The target was a DUF4442 domain-containing protein, with the sequence: MTKSNRLSKLVKATARLPQGIRTALLSKTFGRIVPMVGSARIRYEQVSHDQVIVSMANHKAIQNHIGQVHACAMALLAETATGFVTAMNVPDSAIVLIKSIKIDYKRPTKGAMRAVATLTPEQQQLMQNREKGETLVQVSVTDESGEEPIQCEMLWAWITKSQLSNKTKA

The starting design was a 69-residue minibinder: MLTEEQKKKIKEVYKEIKEFYKELIKEAKEFYGSDKGLPSDKELKKETVKVLEEGYKKVEKDIKELEKN

Modelled complex:
């Protein structure tokens, strides 16, 4: 049984809304909370305990010098998806930190981009039952060609505030 | 065109968003409010709380805009 936290309770409350309204409200809310995500106009297409889907149009603010999606905007999209699905599963007593981002840029992008982050049931249980840990969160990033222009390793960590306090004392 | 039932559901979700902000503000005060007393921690706490409170006010504005329609 998946444990509730304050983020997942908010997400659950939005489920009573039609999908278009739900996406708009989640995207406005979290784009305000995370201004870089808001500036990139990242949209939360689907959010659940085991999957987060986000998208990003190829608009001028996130383009490189030749009008393609900037390499760092691609990283932001993947980080947003993997971070949100992680935050859906850790207890409220924990903070969530990106520990490492590794990206292989395979080919030029075409148009808008979409990231799908997933967690196994085992990863969900790990996040819920350990006071600290880390895991590679699976993410698939595609563009309008249907191909994967990047491959990502997103290493996420969590630590409870009590564990963090003990650690900084040492 | 939003129905009255849809407006009611959206308002209920806005209340949850306001609670979410309140919890973030509480957490920011607790996280940065340790007894370490560093000046940079106090300034970071103040700025973080300010940004979150501004976001909370924007949600209240969104609710008022919903009620006008």
């Amino acid at each position: 049984m998946t444990k509730s936290n304050r983020l997942s309770k908010l997400v659950k409350a939005t489920a009573r809304l039609p999908q278009g309204i739900r996406t708009a409200l989640l995207s406005k809310t979290f784009g305000r909370i995370v201004p870089m995500v808001g500036s990139a106009r990242i949209r939360y297409e689907q959010v659940s305990h085991d999957q987060v889907i986000v998208s990003m149009a190829n608009h001028k603010a996130i383009q490189n010098h030749i009008g393609q999606v900037h390499a760092c905007a691609m990283a932001l999209l993947a980080e947003t998806a993997t971070g949100f699905v992680t935050a859906m599963n850790v207890p409220d007593s924990a903070i969530v930190l990106i520990k490492s981002i590794k990206i292989d840029y395979k080919r030029p992008t075409k148009g808008a981009m979409r990231a799908v982050a997933t967690l196994t049931p085992e990863q969900q249980q790990l996040m819920q039952n350990r006071e600290k840990g880390e895991t590679l969160v699976q993410v698939s990033v595609t563009d309008e060609s249907g191909e994967e222009p990047i491959q990502c390793e997103m290493l996420w960590a969590w630590i409870t505030k009590s564990q963090l306090s003990n650690k900084t004392k040492a | 065109m939003l129905t009255e039932e849809q407006k009611k559901k959206i308002k209920e979700v806005y209340k949850e968003i306001k609670e979410f902000y309140k919890e973030l503000i509480k957490e920011a005060k607790e996280f940065y409010g340790s007894d370490k007393g560093l000046p940079s921690d106090k300034e970071l706490k103040k700025e973080t709380v300010k940004v979150l409170e501004e976001g909370y006010k924007k949600v209240e504005k969104d609710i008022k805009e919903l009620e006008k329609n």

All structures and binding effects described here were predicted by computation, and none was measured.

The site was largely helical, with hydrophobic target residues such as L7, L10, L25, F30 and I33 bordered by the basic R6, R16, K28, R32 and K161. The binder's first helix laid V13, I17, F20 and Y21 against the hydrophobic surface. Its E12 and E27, and D62 on the second helix, formed salt bridges with the border. Each step mutated the baseline, meaning the best binder so far.

## Step 1: I10M/F20L

On the first helix, I10 touched target I21, while F20 lay against target R6, L7, L10, F30 and I33. With these mutations, predicted affinity fell sharply. M10 added target L17, but L20 lost target L7 and L10, suggesting that leucine was too small to replace the ring.

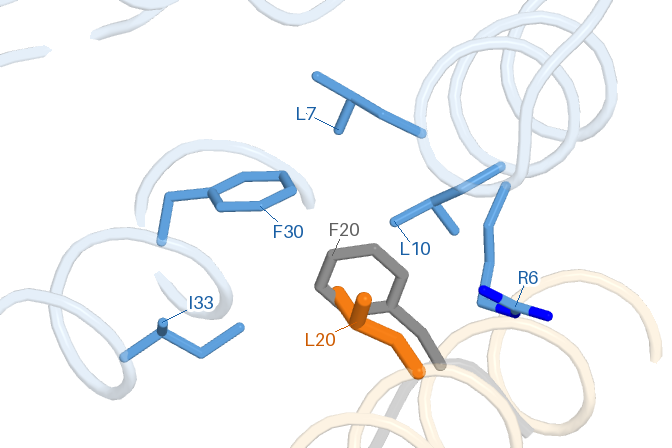
F20L beside target R6, L7, L10, F30 and I33, with the old side chain gray, the new one orange and the target blue. Only one of the repeated predictions is pictured each time, with dashes for its possible hydrogen bonds; the text goes by what most predictions agree on, which may be fewer bonds.

## Step 2: Y21M/E47I

Y21 on the first helix rested on target I33; E47 on the second had no stable partner. Modelled binding improved, and the pair became the baseline. The pose shifted, with M21 still on target I33 and I47 against target K28 and R32. Isoleucine may have suited the nonpolar stems of those basic side chains, although neither mutation was tested alone.

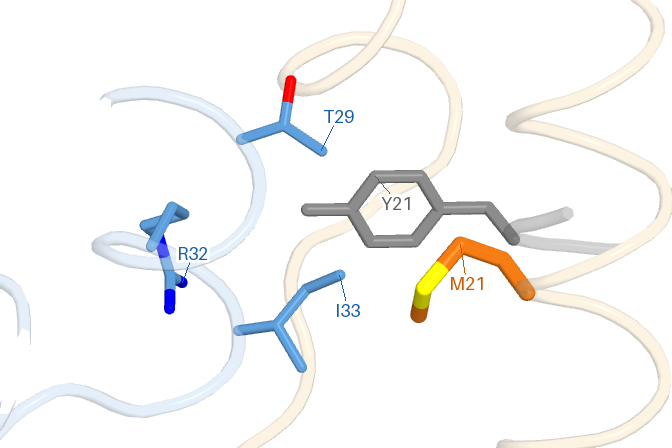
Y21M near target T29, R32 and I33.

## Step 3: I17V/F20I

Binder I17 contacted target L10 and T29, and F20 covered target R6, L7, L10 and F30. The mutations made the predicted interaction much weaker. No reliable bound structure emerged, possibly because shrinking two neighbouring side chains left the hydrophobic patch underfilled.

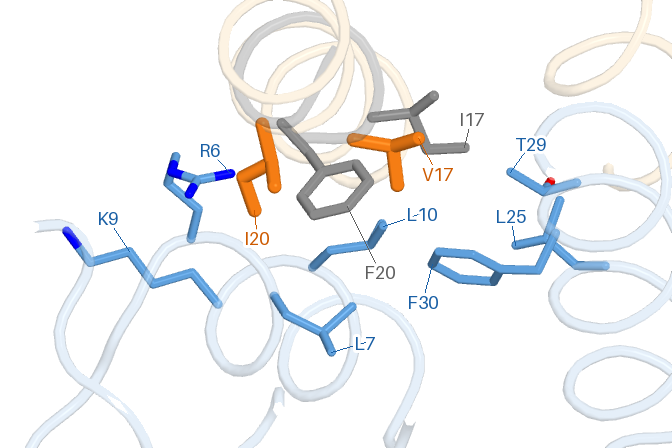
I17V/F20I overlaid on the earlier pose, near target R6, L7, L10, T29 and F30.

## Step 4: E12D/L52F

E12 on the first helix had no lasting contact, and L52 on the second touched target L17. The variant was predicted to be on par with the baseline and was not kept. F52 also reached target I21, but binder K9 lost its hydrogen bond to the backbone of target A13, so gains and losses may have cancelled.

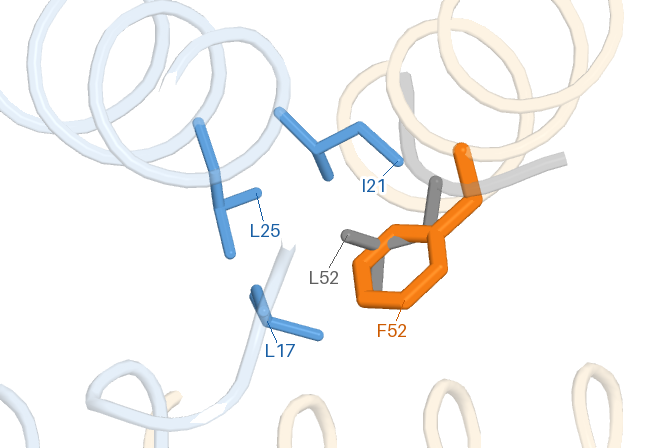
L52F beside target L17, I21 and L25.

## Step 5: F31Y/L44A

F31, late in the first helix, contacted target I95, K161, L164 and S165; L44 on the second grazed target T29. The computed result was a large setback. The pose shifted, Y31 retained only target K161, and A44 had no stable partner. Either the added hydroxyl or the loss of leucine's bulk could have unsettled the fit.

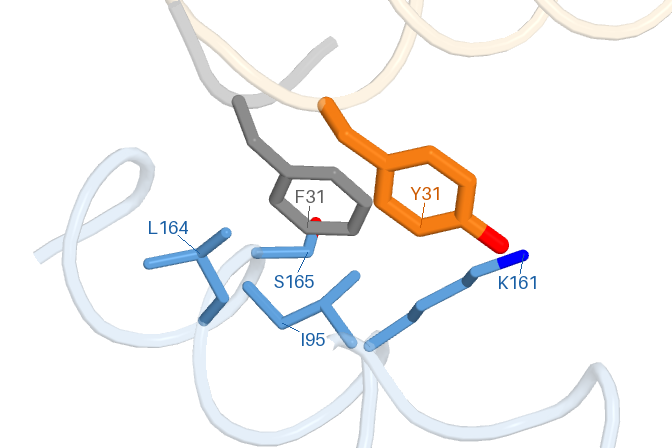
F31Y among target I95, K161, L164 and S165.

## Step 6: F20W/T48D

Binder F20 sat among target R6, L7, L10 and F30, and T48 on the second helix met target L25. Predicted affinity dropped steeply after this change. The binder could not be placed with confidence. Tryptophan may have been too bulky, or aspartate's charge too costly beside a leucine.

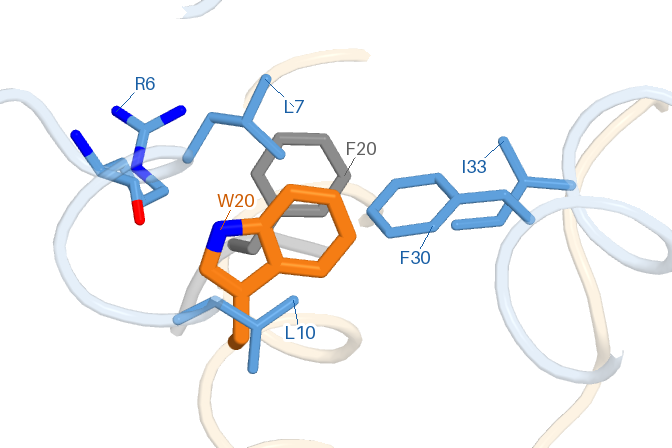
F20W with target R6, L7, L10, F30 and I33.

## Step 7: I17K/F31M

Binder I17 lay on target L10 and T29, and F31 on target I95, K161, L164 and S165. Relative to the baseline, modelled binding deteriorated greatly. No dependable pose was found. Burying lysine's charge against a hydrophobic surface was a plausible cause, though F31M may have contributed.

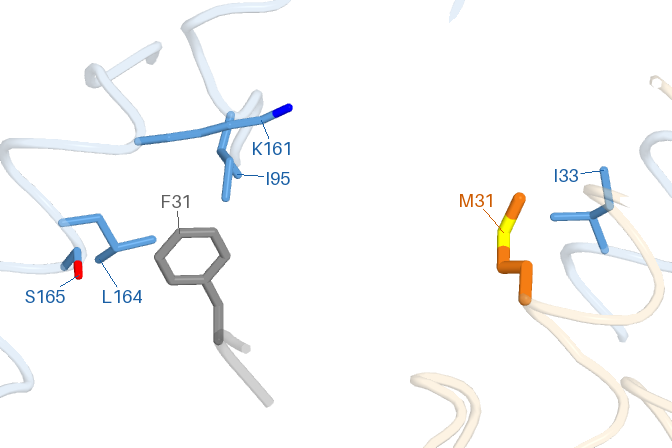
F31M overlaid on the earlier pose, near target I95, K161, L164 and S165.

## Step 8: E43L/L52Y

On the second helix, E43 formed a salt bridge with target R32, and L52 touched target L17. The pair weakened the predicted interaction. L43 only brushed the arginine, whereas Y52 kept the leucine contact, so the lost polar pairing seemed the likelier cause.

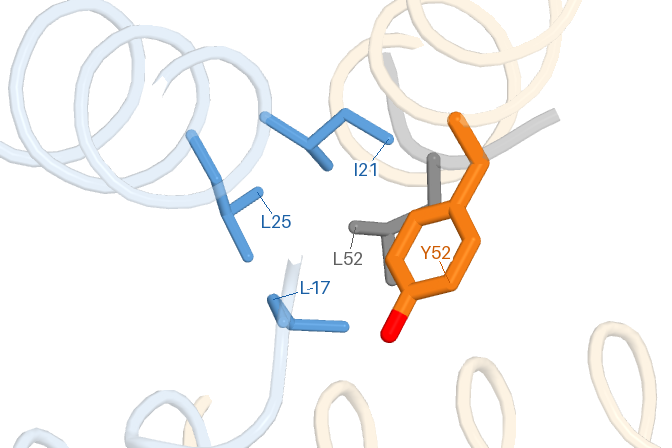
L52Y beside target L17, I21 and L25.

## Step 9: E23K/E27L

Both first-helix glutamates formed salt bridges with target K161, and E23 also leaned on target R6. The variant was predicted to bind far more loosely. In a shifted pose, K23 met target L10 and L27 met target R6. Both bridges were gone, suggesting that this basic edge favored acidic partners.

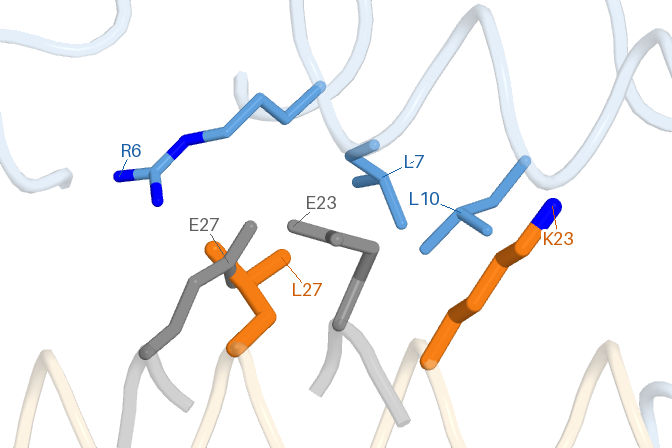
E23K/E27L near target R6, L7 and L10, with the old binder overlaid on the variant's pose.

## Step 10: E27Y/P39R

Binder E27 paired with target K161, while P39, in the loop between the helices, rested on target R32 and I33. The prediction was a major setback. No trustworthy pose remained to explain it, but tyrosine removed a complementary charge, and arginine may have been repelled by target R32.

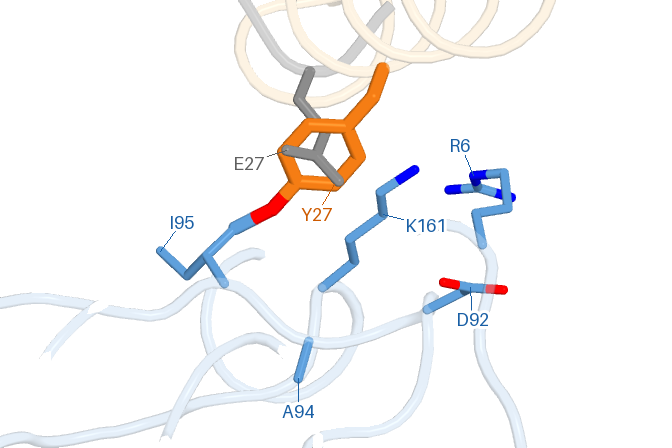
E27Y among target R6, D92, A94, I95 and K161.

## Step 11: I17V/E30K

On the first helix, I17 contacted target L10 and T29, and E30 skimmed target S165. With both replaced, computed affinity fell sharply. The binder shifted, bringing V17 to target L17 and K30 just within reach of target R6. Reduced hydrophobic bulk or added positive charge could have displaced it.

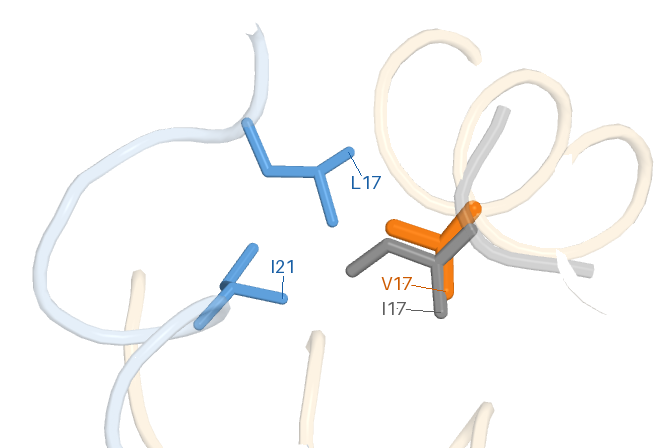
I17V near target L17 and I21, with the old binder overlaid on the variant's pose.

## Step 12: L24M/I25R

Further along the first helix, L24 touched target I33, and I25 had no stable target contact. Predicted binding improved, and both mutations entered the baseline. M24 stayed on target I33, and R25 found no lasting partner. Binder K9 no longer lay close to the like-charged target R16, but the contacts otherwise left the gain unexplained.

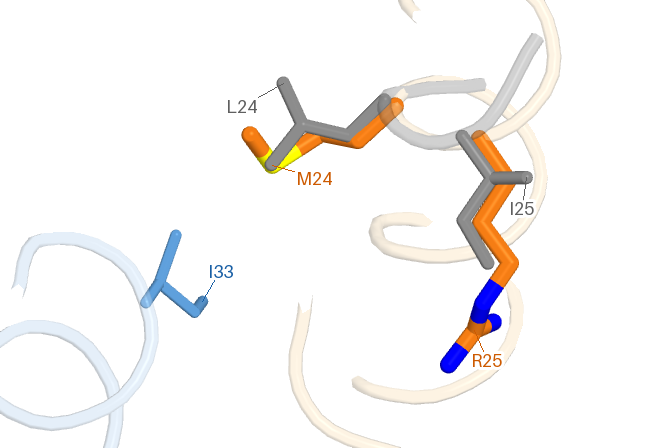
L24M/I25R with target I33.

## Step 13: E16S/E27L

E16 on the first helix lay against target L10 and A13; E27 touched target I95 and bridged to target K161. These mutations made the modelled interaction much weaker. The binder adopted a different pose, with S16 on target L17 and L27 grazing target R6 and L10. The salt bridge may have been holding the helix in register.

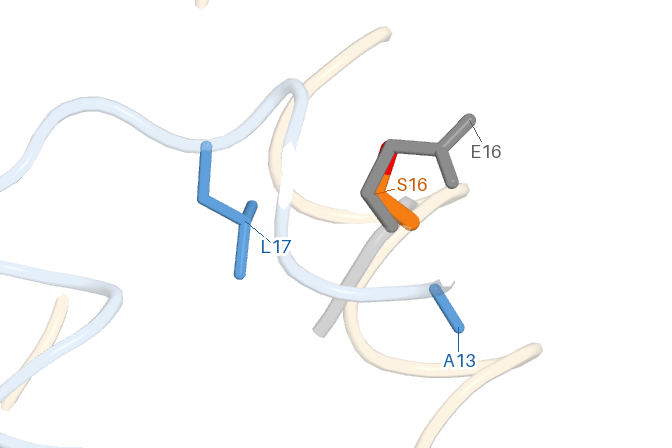
E16S near target A13 and L17, with the old binder overlaid on the variant's pose.

## Step 14: E27F/E43D

Binder E27 and E43 formed salt bridges with target K161 and R32, respectively. The variant was expected to bind far more loosely than the baseline. D43 preserved its bridge, but in a different pose F27 occupied target R6, L7, L10 and F30. The new ring may have competed with binder F20 for that patch.

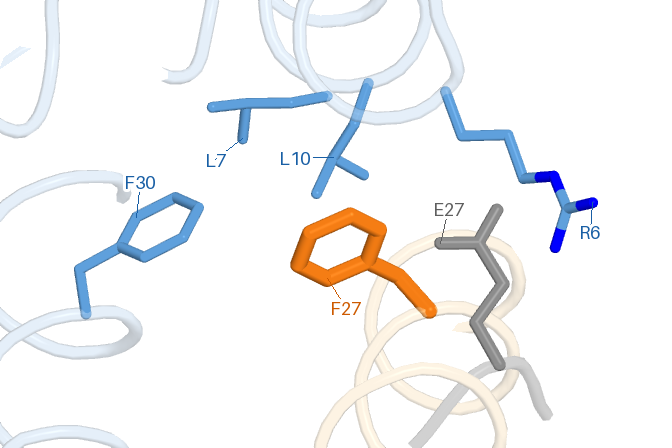
E27F near target R6, L7, L10 and F30, with the old binder overlaid on the variant's pose.

## Step 15: I17W/L52V

Binder I17 touched target L10, and L52 touched target L17. The computed outcome was a setback. W17 added target T29 and F30, and V52 added target I21. However, binder K9 lost its hold on target A13 and L17, and binder E23 switched its bridge from target K161 to R6. The extra packing apparently did not offset these disturbances.

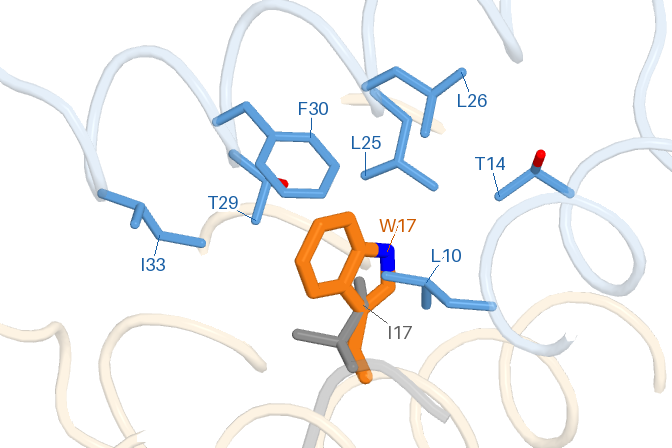
I17W among target L10, T14, L25, T29 and F30.

## Step 16: E16S/F31E

Binder E16 rested on target L10 and A13, and F31 on target I95, K161 and L164. Predicted affinity held roughly steady, and the baseline was retained. S16 kept only glancing contacts, and E31 touched target K161 alone, where its charge may have compensated for lost packing. The tolerance of E16S here pointed to E27L as the main liability in step 13.

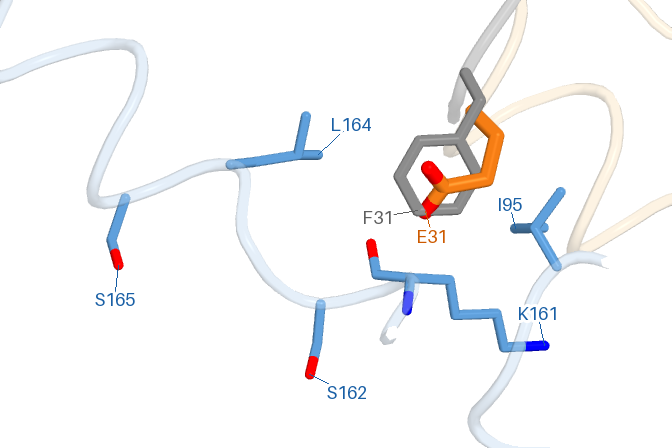
F31E beside target I95, K161, L164 and S165.

## Step 17: F31E/V51F

Binder F31 contacted target I95, K161 and L164, while V51 on the second helix nestled against target A24, L25 and K28. Modelled binding deteriorated severely. E31 again kept only target K161, and F51 lost target K28. Because F31E had been tolerated alongside E16S, an oversized ring at position 51 was the likelier cause.

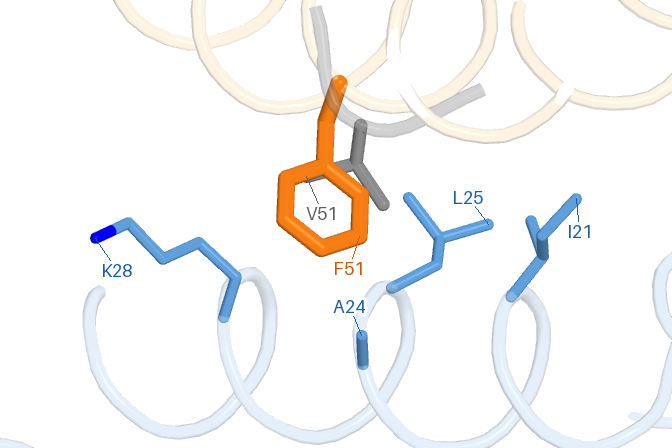
V51F among target I21, A24, L25 and K28.

## Step 18: E43S/I47Q

Binder E43 bridged to target R32, and I47 lay along target K28 and R32. The pair made the predicted interaction neither clearly stronger nor weaker, and was not kept. Both new side chains hydrogen-bonded to target R32, and Q47 also bonded to the backbone of target K28, perhaps making up for the salt bridge.

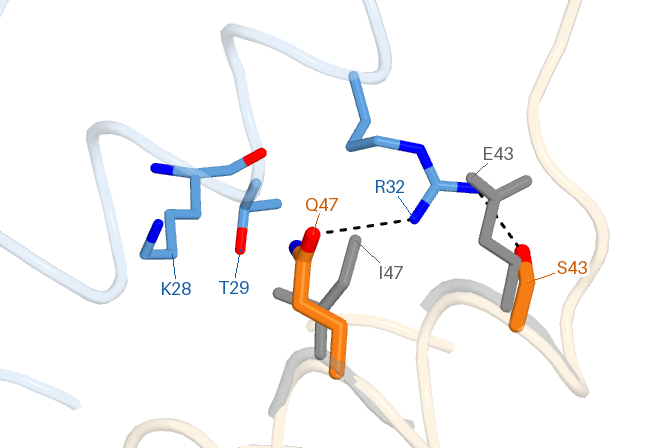
E43S/I47Q beside target K28, T29 and R32.

## Final design and target preferences

The best design, from step 12, carried Y21M/L24M/I25R/E47I and was predicted to bind far better than the start: MLTEEQKKKIKEVYKEIKEFMKEMRKEAKEFYGSDKGLPSDKELKKITVKVLEEGYKKVEKDIKELEKN

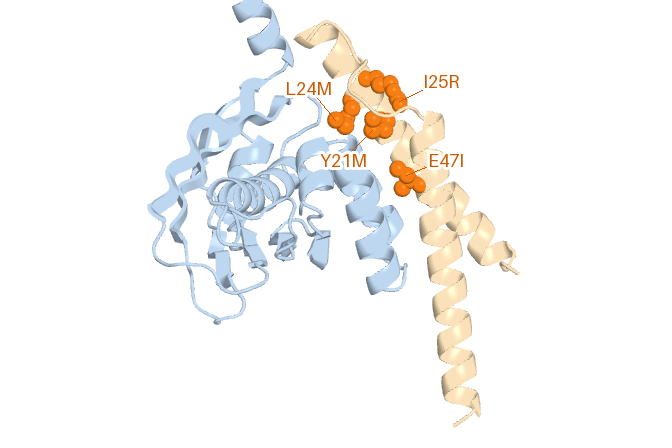
The final complex, with the target pale blue, the binder pale orange and side chains changed from the start as orange spheres.

Because mutations came in pairs, the preferences of single positions remained inferences. On the binder's first helix, the predictions favored closely sized hydrophobic side chains: isoleucine at 17 against target L10, and phenylalanine at 20 against target R6, L7, L10 and F30. Methionines at 21 and 24, both on target I33, each belonged to a favorable pair. Glutamates were favored at 23 and especially 27, opposite target K161; every variant lacking E27 fared far worse.

In the loop and second helix, the predictions favored retaining P39 against target R32 and I33, T48 against target L25, and a compact V51 beside target A24, L25 and K28. Target R32 accepted either a salt bridge and nonpolar packing from binder positions 43 and 47, or hydrogen bonds from both. Binder positions 12, 16, 31 and 52 each tolerated at least one substitution.

The predictions argued against resizing binder residues 17 or 20, placing charge on the hydrophobic surface, enlarging residue 51, and replacing the acids that faced the target's basic border with hydrophobic or positive side chains.